Swapping residues in a nanobody that covers the helices of a Bacteroidota lipoprotein

The surface this binder covers is built from helices. It is rich in acidic side chains, with a few lysines among them and greasy patches between the charges. The target is a lipoprotein from Bacteroidota, and the binder is a nanobody that meets it mostly through its three variable loops, CDR1, CDR2 and CDR3. Every structure and every verdict on binding here is computed by structure prediction; none has been measured. Residues are numbered sequentially along each chain as shown.

Target sequence: MNWKLLLLFVSLAAFVSCGGGPKGDAEKLCDCGKEIVKLLNDNAPKADIEAKSDECDKLYDEFKDKYKDDADKKKEFKDALDACSEELEKEFEAAEEKYDVANN
Starting nanobody sequence: QVQLVESGGGSVQAGGSLRLSCAASGTTFTKPAMGWFRQAPGKEREGVAALELRSGDAYYADSVKGRFTVSLDNAKNTVYLQMNSLKPEDTALYYCAARRFPFVVRIDPKSYRYWGQGTQVTVSA

Modelled complex:
Amino acid sequence: MNWKLLLLFVSLAAFVSCGGGPKGDAEKLCDCGKEIVKLLNDNAPKADIEAKSDECDKLYDEFKDKYKDDADKKKEFKDALDACSEELEKEFEAAEEKYDVANN
Amino acid sequence: QVQLVESGGGSVQAGGSLRLSCAASGTTFTKPAMGWFRQAPGKEREGVAALELRSGDAYYADSVKGRFTVSLDNAKNTVYLQMNSLKPEDTALYYCAARRFPFVVRIDPKSYRYWGQGTQVTVSA
């Protein structure tokens, strides 16, 4: 492995890891939710939407378990998730309504 | 479309108990959160309890902590609110509500899209 590439990866990983703590994990969940919204807006098959939803649910369980014994990080994760999901919730509701109309 | 039907309301004396049921049906792509809400005469609707259906994590308003318990029966697709040590102040129309957004449990009524018709709980002194 190239030492210069390894150092660059470590630097990028460290930066991502700093953003990948409770706040970064919350952003990953919000990004997962955005994928559900995209599938809904694209009128994807129901099975594909359900599969992505299950993936996001498992990721949420993983992150909740990760912070269950650290009250400060648990609060930071929940607060960050609340923050990034505020706009996403509106998009999700609009996309679901459109999807339900088109597929019912 | 999510449909919610509450039952189990009634009249009891203070100190008594009631169990409310909320049967959920309809299509969902995510594991919803479900909540119990109440509206007393002349007051705004307020959150009582909420449950993350996937994890079983429960949240309560301070006024009901230790007295009320929310739970899920997955086999019946039904959420319960066990109400113990009831007080006259608990008198209200009780609503079941659901939200399809998967991650964030909220106790604020404004965050819930699907609502039942309500079941009356009356607690006499």
């Amino acid at each position: 492995m190239n030492w210069k590439l390894l150092l660059l990866f470590v630097s990028l990983a460290a930066f991502v890891s700093c953003g990948g703590g409770p706040k970064g994990d919350a952003e990953k969940l919000c990004d997962c939710g955005k994928e559900i919204v995209k599938l809904l807006n694209d009128n994807a098959p129901k099975a594909d939407i359900e599969a992505k939803s299950d993936e996001c649910d498992k990721l949420y369980d993983e992150f909740k378990d990760k912070y269950k014994d650290d009250a400060d990080k648990k609060k930071e994760f929940k607060d960050a998730l609340d923050a990034c999901s505020e706009e996403l919730e509106k998009e999700f509701e609009a996309a679901e309504e459109k999807y339900d109309v088109a597929n019912n | 479309q999510v449909q919610l039907v509450e039952s189990g309301g009634g009249s009891v004396q203070a100190g008594g108990s009631l169990r409310l049921s909320c049967a959920a049906s309809g299509t969902t792509f995510t594991k919803p959160a479900m909540g119990w809400f109440r509206q007393a005469p002349g007051k705004e609707r307020e959150g009582v309890a909420a449950l993350e259906l996937r994890s079983g994590d429960a949240y309560y308003a301070d006024s009901v902590k230790g007295r009320f318990t929310v739970s899920l029966d997955n086999a019946k697709n039904t959420v319960y609110l066990q109400m113990n040590s009831l007080k006259p102040e608990d008198t209200a129309l009780y609503y079941c509500a659901a939200r399809r957004f998967p991650f964030v449990v909220r106790i604020d009524p404004k965050s819930y899209r699907y609502w039942g018709q309500g079941t009356q709980v009356t607690v006499s002194a």

In the starting model, the nanobody's CDR1 places F29 among the target's L40, K46, I49 and Y99. In CDR2, R54 pairs with the target's D57 and D61, while the binder's own D57 pairs with the target's K64. In CDR3, F101 lies against S85, L88, E89 and F92, and F103 fills a pocket lined by L29, G33, C56, Y60 and L81. Several CDR3 arginines face target acids. Each trial below is compared with the best design so far.

Trial 1 makes one CDR2 swap, R54Y. Predicted affinity stays about level, and the best design so far is kept. R54 forms salt bridges with the target's D57 and D61; Y54 loses them but still packs against both. The pose also shifts, changing some CDR3 contacts. Contact with the tyrosine ring may make up for the lost charge pairing.

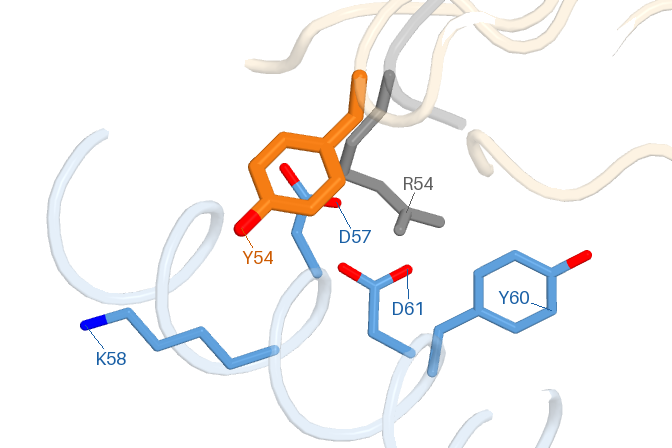
R54Y beside target residues D57, K58, Y60 and D61, with the old side chain in gray, the new one in orange and the target in blue. In every panel, a dashed line is a polar contact in that particular model; the text goes by what most predictions agree on, which may be fewer bonds.

Trial 2 combines R54G in CDR2 with F103Y and R113N in CDR3. The trio is predicted to bind worse and is dropped. The model settles on no reliable pose, so the new contacts can't be read. What is at stake is R54's grip on D57 and D61, F103's place in its pocket and R113's contact with E97. Glycine has no side chain to replace the first, but the blame can't be divided among the three.

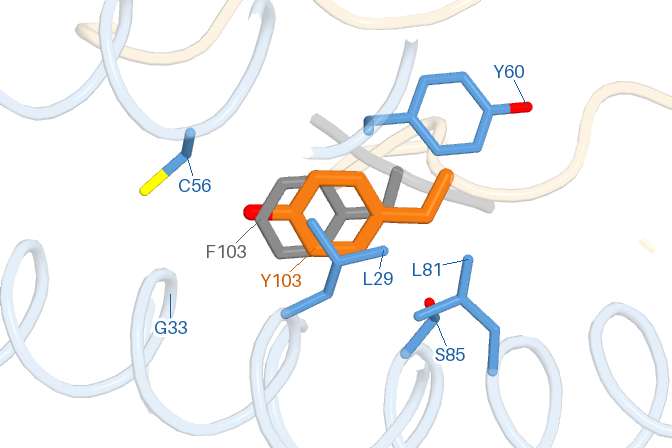
F103Y and the target residues around it: L29, G33, C56, Y60, L81 and S85.

Trial 3 changes three CDR3 residues: R99L, F101Y and R113Q. Predicted affinity falls, and the best design so far stands. Before the swaps, R99 has a salt bridge with the target's E89, F101 sits on the patch around L88 and F92, and R113 touches E97. Again no pose can be trusted. Two positive charges are gone from an acidic area, which may hurt, though F101Y could contribute too.

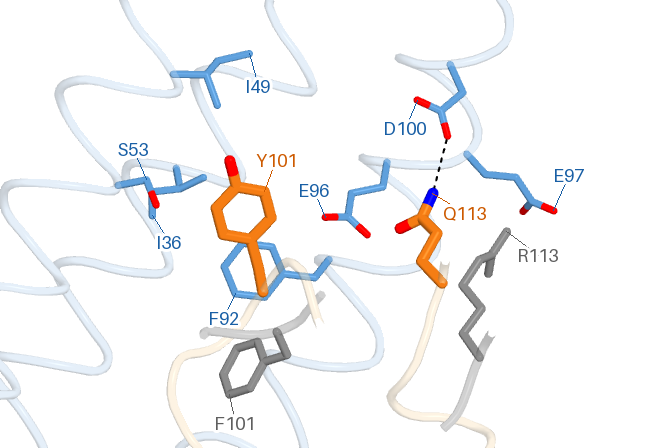
F101Y and R113Q near target residues I36, I49, S53, F92, E96, E97 and D100.

Trial 4 brings together F29Q in CDR1, D57Q in CDR2 and F103I in CDR3. This version is predicted to bind worse and goes no further. The swaps put a polar side chain where F29 met L40 and I49, remove the charge that paired with the target's K64, and replace the ring at 103 with a smaller greasy group. The model is too unsure of the complex to show which matters most; a polar group at 29 is plausibly a poor match for greasy neighbors.

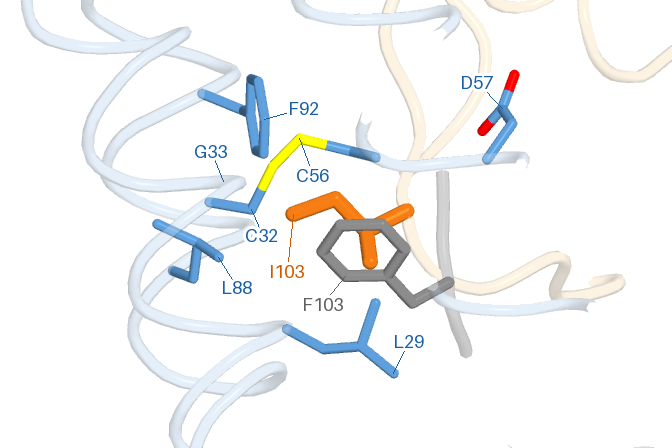
F103I with target residues L29, C32, G33, C56, D57, L88 and F92.

Trial 5 takes R54S and D57V in CDR2 with R99K in CDR3. The prediction is again for weaker binding, so nothing is carried forward. R54S and D57V each remove a charge that had an opposite partner on the target: D57 and D61 for the arginine, K64 for the aspartate. R99K keeps its positive charge. Losing two charge pairings may explain the fall, but without a dependable pose this stays a guess.

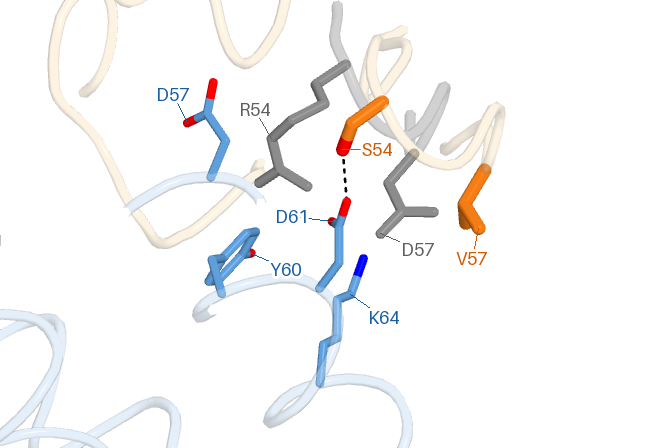
R54S and D57V facing target residues D57, Y60, D61 and K64.

Trial 6 is R99A alone, in CDR3. Predicted affinity falls, and the arginine stays. Because nothing else changes, the result belongs to this swap, at least in this version of the binder. R99 has a salt bridge with the target's E89, and alanine has no charge to replace it. That loss is the likely reason, although the new pose is uncertain.

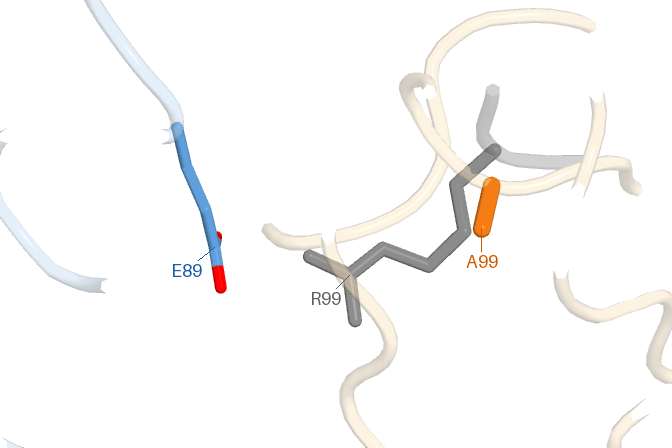
R99A laid onto the earlier design's pose, beside target residue E89.

Trial 7 joins R54H in CDR2 with F103W and S111R in CDR3. This design is predicted to bind far better and becomes the best design so far. H54 still packs on the target's D57 and D61 and hydrogen-bonds to D61. W103 stays against L29, C56 and Y60 and gains a hydrogen bond to D57. S111 had made only slight contact with E93, whereas R111 forms a salt bridge with D82. Some other contacts disappear, including those of E52 and S55 with K64. The new positive charge beside an acid may help, but the three swaps can't be ranked.

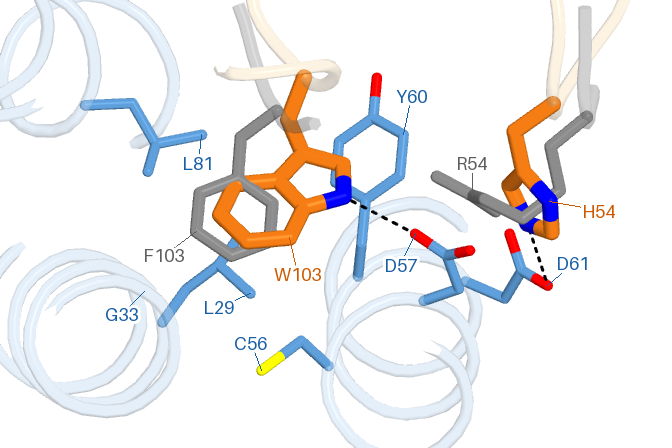
R54H and F103W with target residues L29, G33, C56, D57, Y60, D61 and L81.

Trial 8 tests T27G in CDR1. The predicted affinity hardly moves, and T27 is retained. The threonine only grazes the target's K46, E96 and D100, and the glycine only grazes E96. With so little contact to lose, a neutral result is unsurprising.

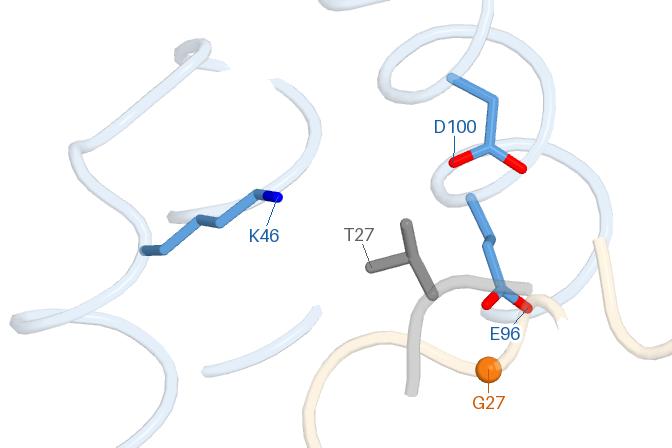
T27G at the edge of the interface, near target residues K46, E96 and D100.

Trial 9 applies S55E in CDR2 with R99Y and R113G in CDR3. Predicted affinity falls steeply, and all three are discarded. E55 now sits near the target's D61, acid against acid. Y99 hydrogen-bonds to E89 but gives up the salt bridge R99 had with E86, and G113 loses R113's contacts with E89 and E93. Adding a negative charge and removing two positive ones probably suits this acidic surface badly, though the shares can't be separated.

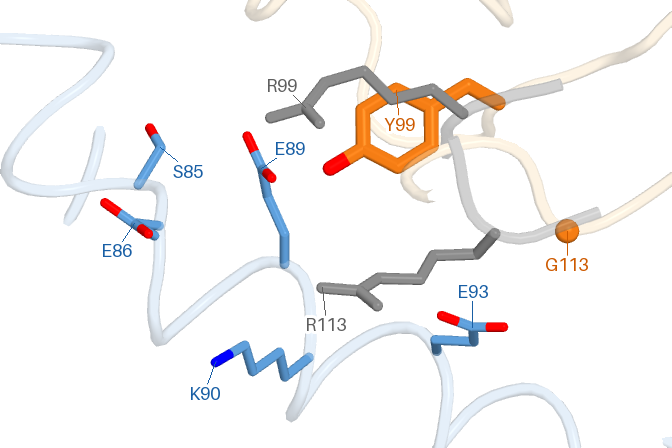
R99Y and R113G among target residues S85, E86, E89, K90 and E93.

Trial 10 pairs T28P in CDR1 and D57E in CDR2 with F101W in CDR3. The combination is predicted to bind worse and is set aside. Yet E57 has salt bridges with both K64 and K78, and W101 touches more of the target than F101 did, reaching G33, E89 and F92. One visible loss is the backbone hydrogen bond from residue 101 to E89. The contacts alone don't account for the result.

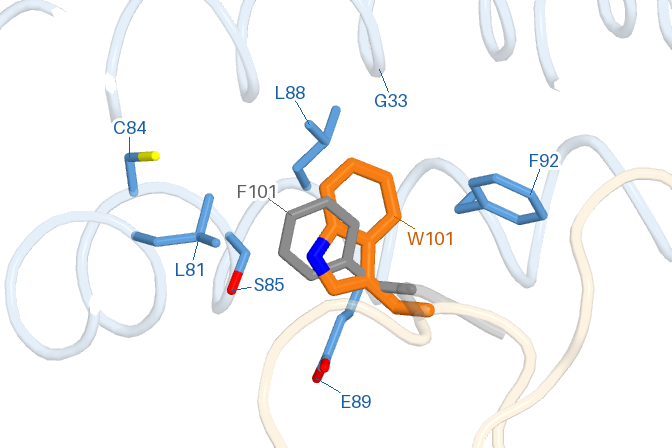
F101W over target residues G33, L81, C84, S85, L88, E89 and F92.

Trial 11 sets F29I in CDR1 alongside R100Y and R113K in CDR3. Predicted affinity is about unchanged, so the best design so far remains. I29 keeps I49 and Y99 but loses L40, K46 and a backbone hydrogen bond to S53. Y100 loses R100's salt bridge with E96 yet still packs there and on F92, while K113 gains a salt bridge with E97. These gains and losses may roughly cancel.

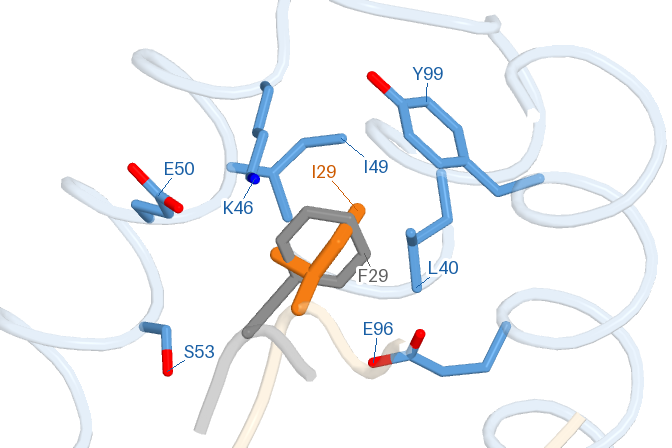
F29I near target residues L40, K46, I49, E50, S53, E96 and Y99.

Trial 12 swaps one CDR3 residue, R100Q. It is predicted to bind worse, and R100 is kept. Q100 still packs on the target's F92 and E96 and hydrogen-bonds to E96, but the salt bridge with E96 and the backbone hydrogen bond to E89 are gone. Glutamine gives up the charge without bringing a ring to set against F92, which may be why it falls short.

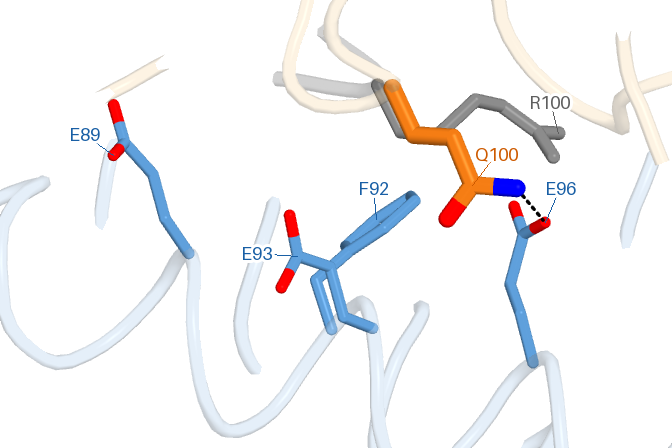
R100Q with target residues E89, F92, E93 and E96.

Trial 13 is F101L, also in CDR3. Predicted affinity rises, and L101 joins the best design so far. The leucine stays on S85 and L88, adds packing on E89 and F92, and keeps the backbone hydrogen bond to E89. Elsewhere, E52 regains its salt bridge with K64. A smaller greasy side chain may simply fit this patch better than a bulky ring.

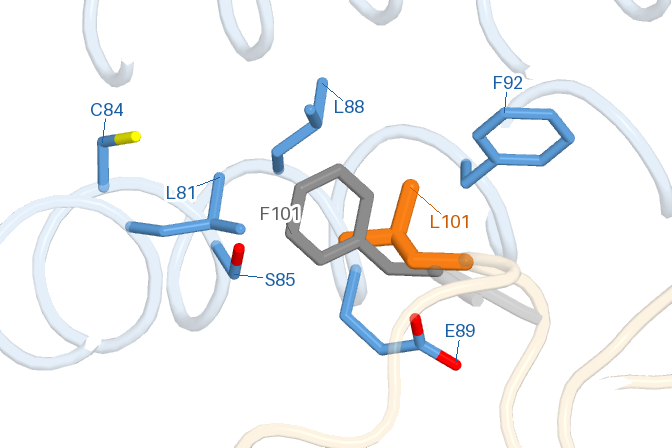
F101L on the patch formed by target residues L81, C84, S85, L88, E89 and F92.

Trial 14 returns to CDR2 with D57E by itself. The longer acid is predicted to bind worse, so D57 stays. E57 keeps the salt bridge with the target's K64, so its own contacts don't explain the drop. The extra length may fit less well, and a nearby contact between Y114 and E93 is also lost.

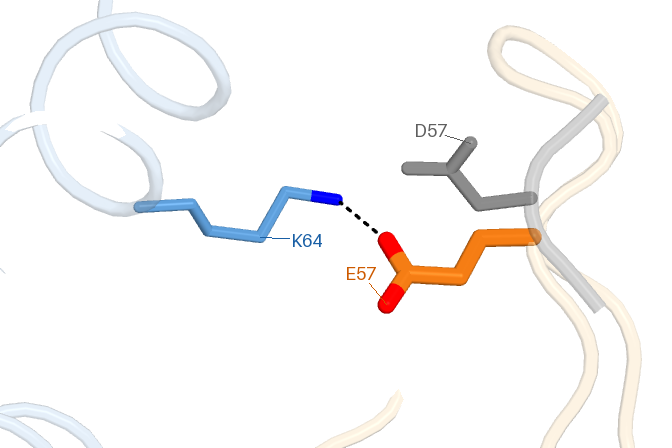
D57E facing target residue K64.

Trial 15 examines R111K in CDR3. Predicted affinity falls, and R111 remains. The lysine keeps salt bridges with both D82 and E86 but no longer packs on D82. Since both side chains are positive, charge alone can't explain the difference; the arginine's larger end group may offer more contact.

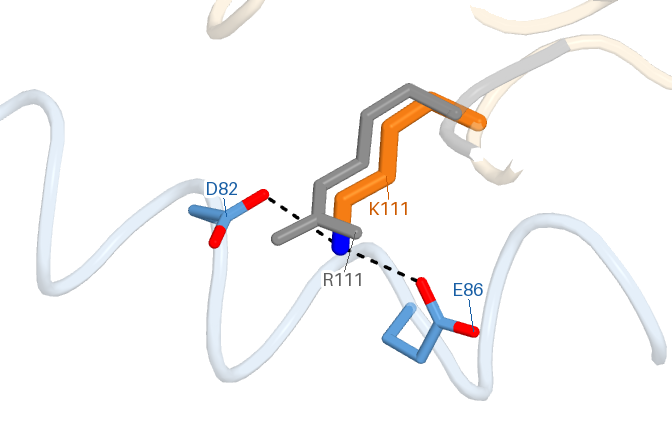
R111K between target residues D82 and E86.

Trial 16 puts R100W, P102N and V104I into CDR3 together. The result is a large drop in predicted affinity, and none is kept. W100 holds on to F92 and E96 but trades its salt bridge with E96 for a hydrogen bond. N102 gains a hydrogen bond to the target's D57, and I104 gains L81. Meanwhile the neighboring V105 loses its packing on K78, L81 and D82. That lost packing may matter, but no single swap can be blamed.

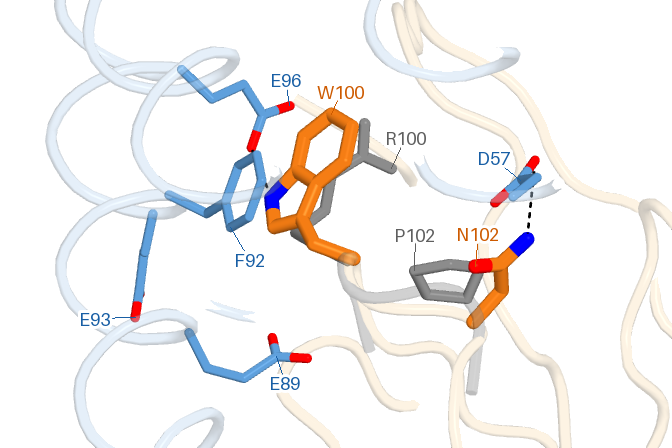
R100W and P102N near target residues D57, E89, F92, E93 and E96.

Trial 17 gathers R99A, R100H and R113S, all in CDR3. This version is predicted to bind better and becomes the best design so far. By this stage R99 only brushes S85 and E89, so alanine gives up much less than it did in trial 6. H100 keeps the backbone hydrogen bond to E89, packs on F92, E93 and E96, and hydrogen-bonds to E96. S113 exchanges a salt bridge with E93 for a hydrogen bond to E89. The aromatic ring at 100 may offset some of the lost charge, but the gain belongs to the group.

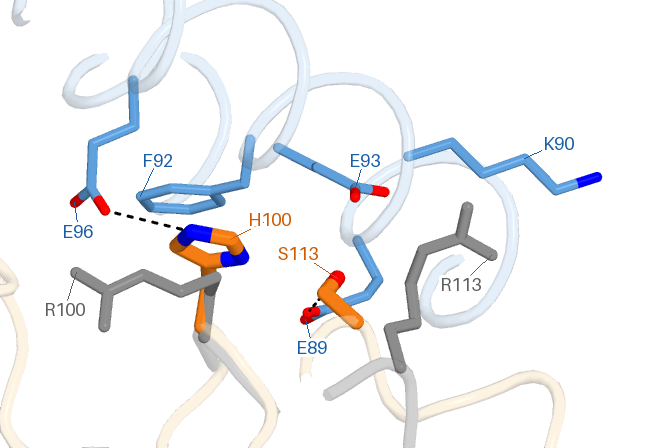
R100H and R113S with target residues E89, K90, F92, E93 and E96.

The design from trial 17 is the overall best, predicted to bind far better than the starting nanobody. It carries R54H, R99A, R100H, F101L, F103W, S111R and R113S.

Final nanobody sequence: QVQLVESGGGSVQAGGSLRLSCAASGTTFTKPAMGWFRQAPGKEREGVAALELHSGDAYYADSVKGRFTVSLDNAKNTVYLQMNSLKPEDTALYYCAAAHLPWVVRIDPKRYSYWGQGTQVTVSA

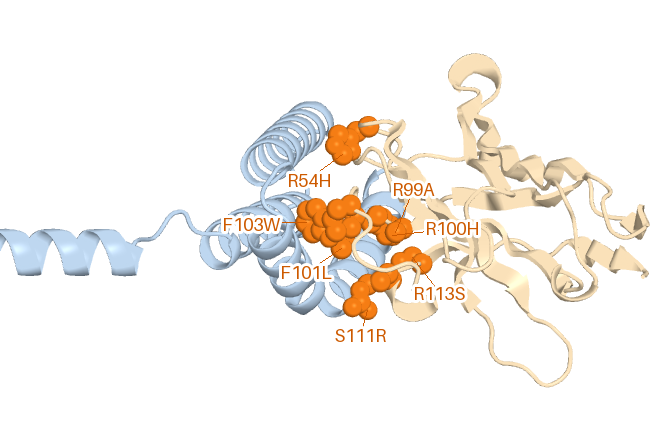
The whole final complex, with the target in pale blue, the nanobody in pale orange and the side chains that differ from the start as orange spheres.

What this target wants, as far as the predictions go, is greasy contact at a few points, framed by well-placed charge. At 101 they favor leucine, which beats phenylalanine in a direct test. At 103 they favor a large aromatic: tryptophan came in with a winning group, while tyrosine and isoleucine appeared only in losing ones. At 29 a greasy side chain looks sensible, since isoleucine was tolerated in a neutral group and glutamine sat in a losing one.

The charged positions are more exacting. Aspartate at 57, facing the target's K64, is favored over glutamate, and arginine at 111, facing D82 and E86, over lysine; each was tested alone. At 100, glutamine is worse than arginine, while histidine succeeded as part of a group. At 54, tyrosine matches arginine and histidine arrived with a winning group, so a ring beside D57 and D61 seems acceptable. Position 99 depends on its surroundings: alanine hurt when the arginine held a salt bridge, but was part of a gain once that contact had faded. Position 113 is unresolved, because it never changed alone.

The predictions advise against adding acids near the target's own, as with glutamate at 55, though that swap had company. They also caution against judging a swap by its number of contacts, since some losing designs kept or even gained them.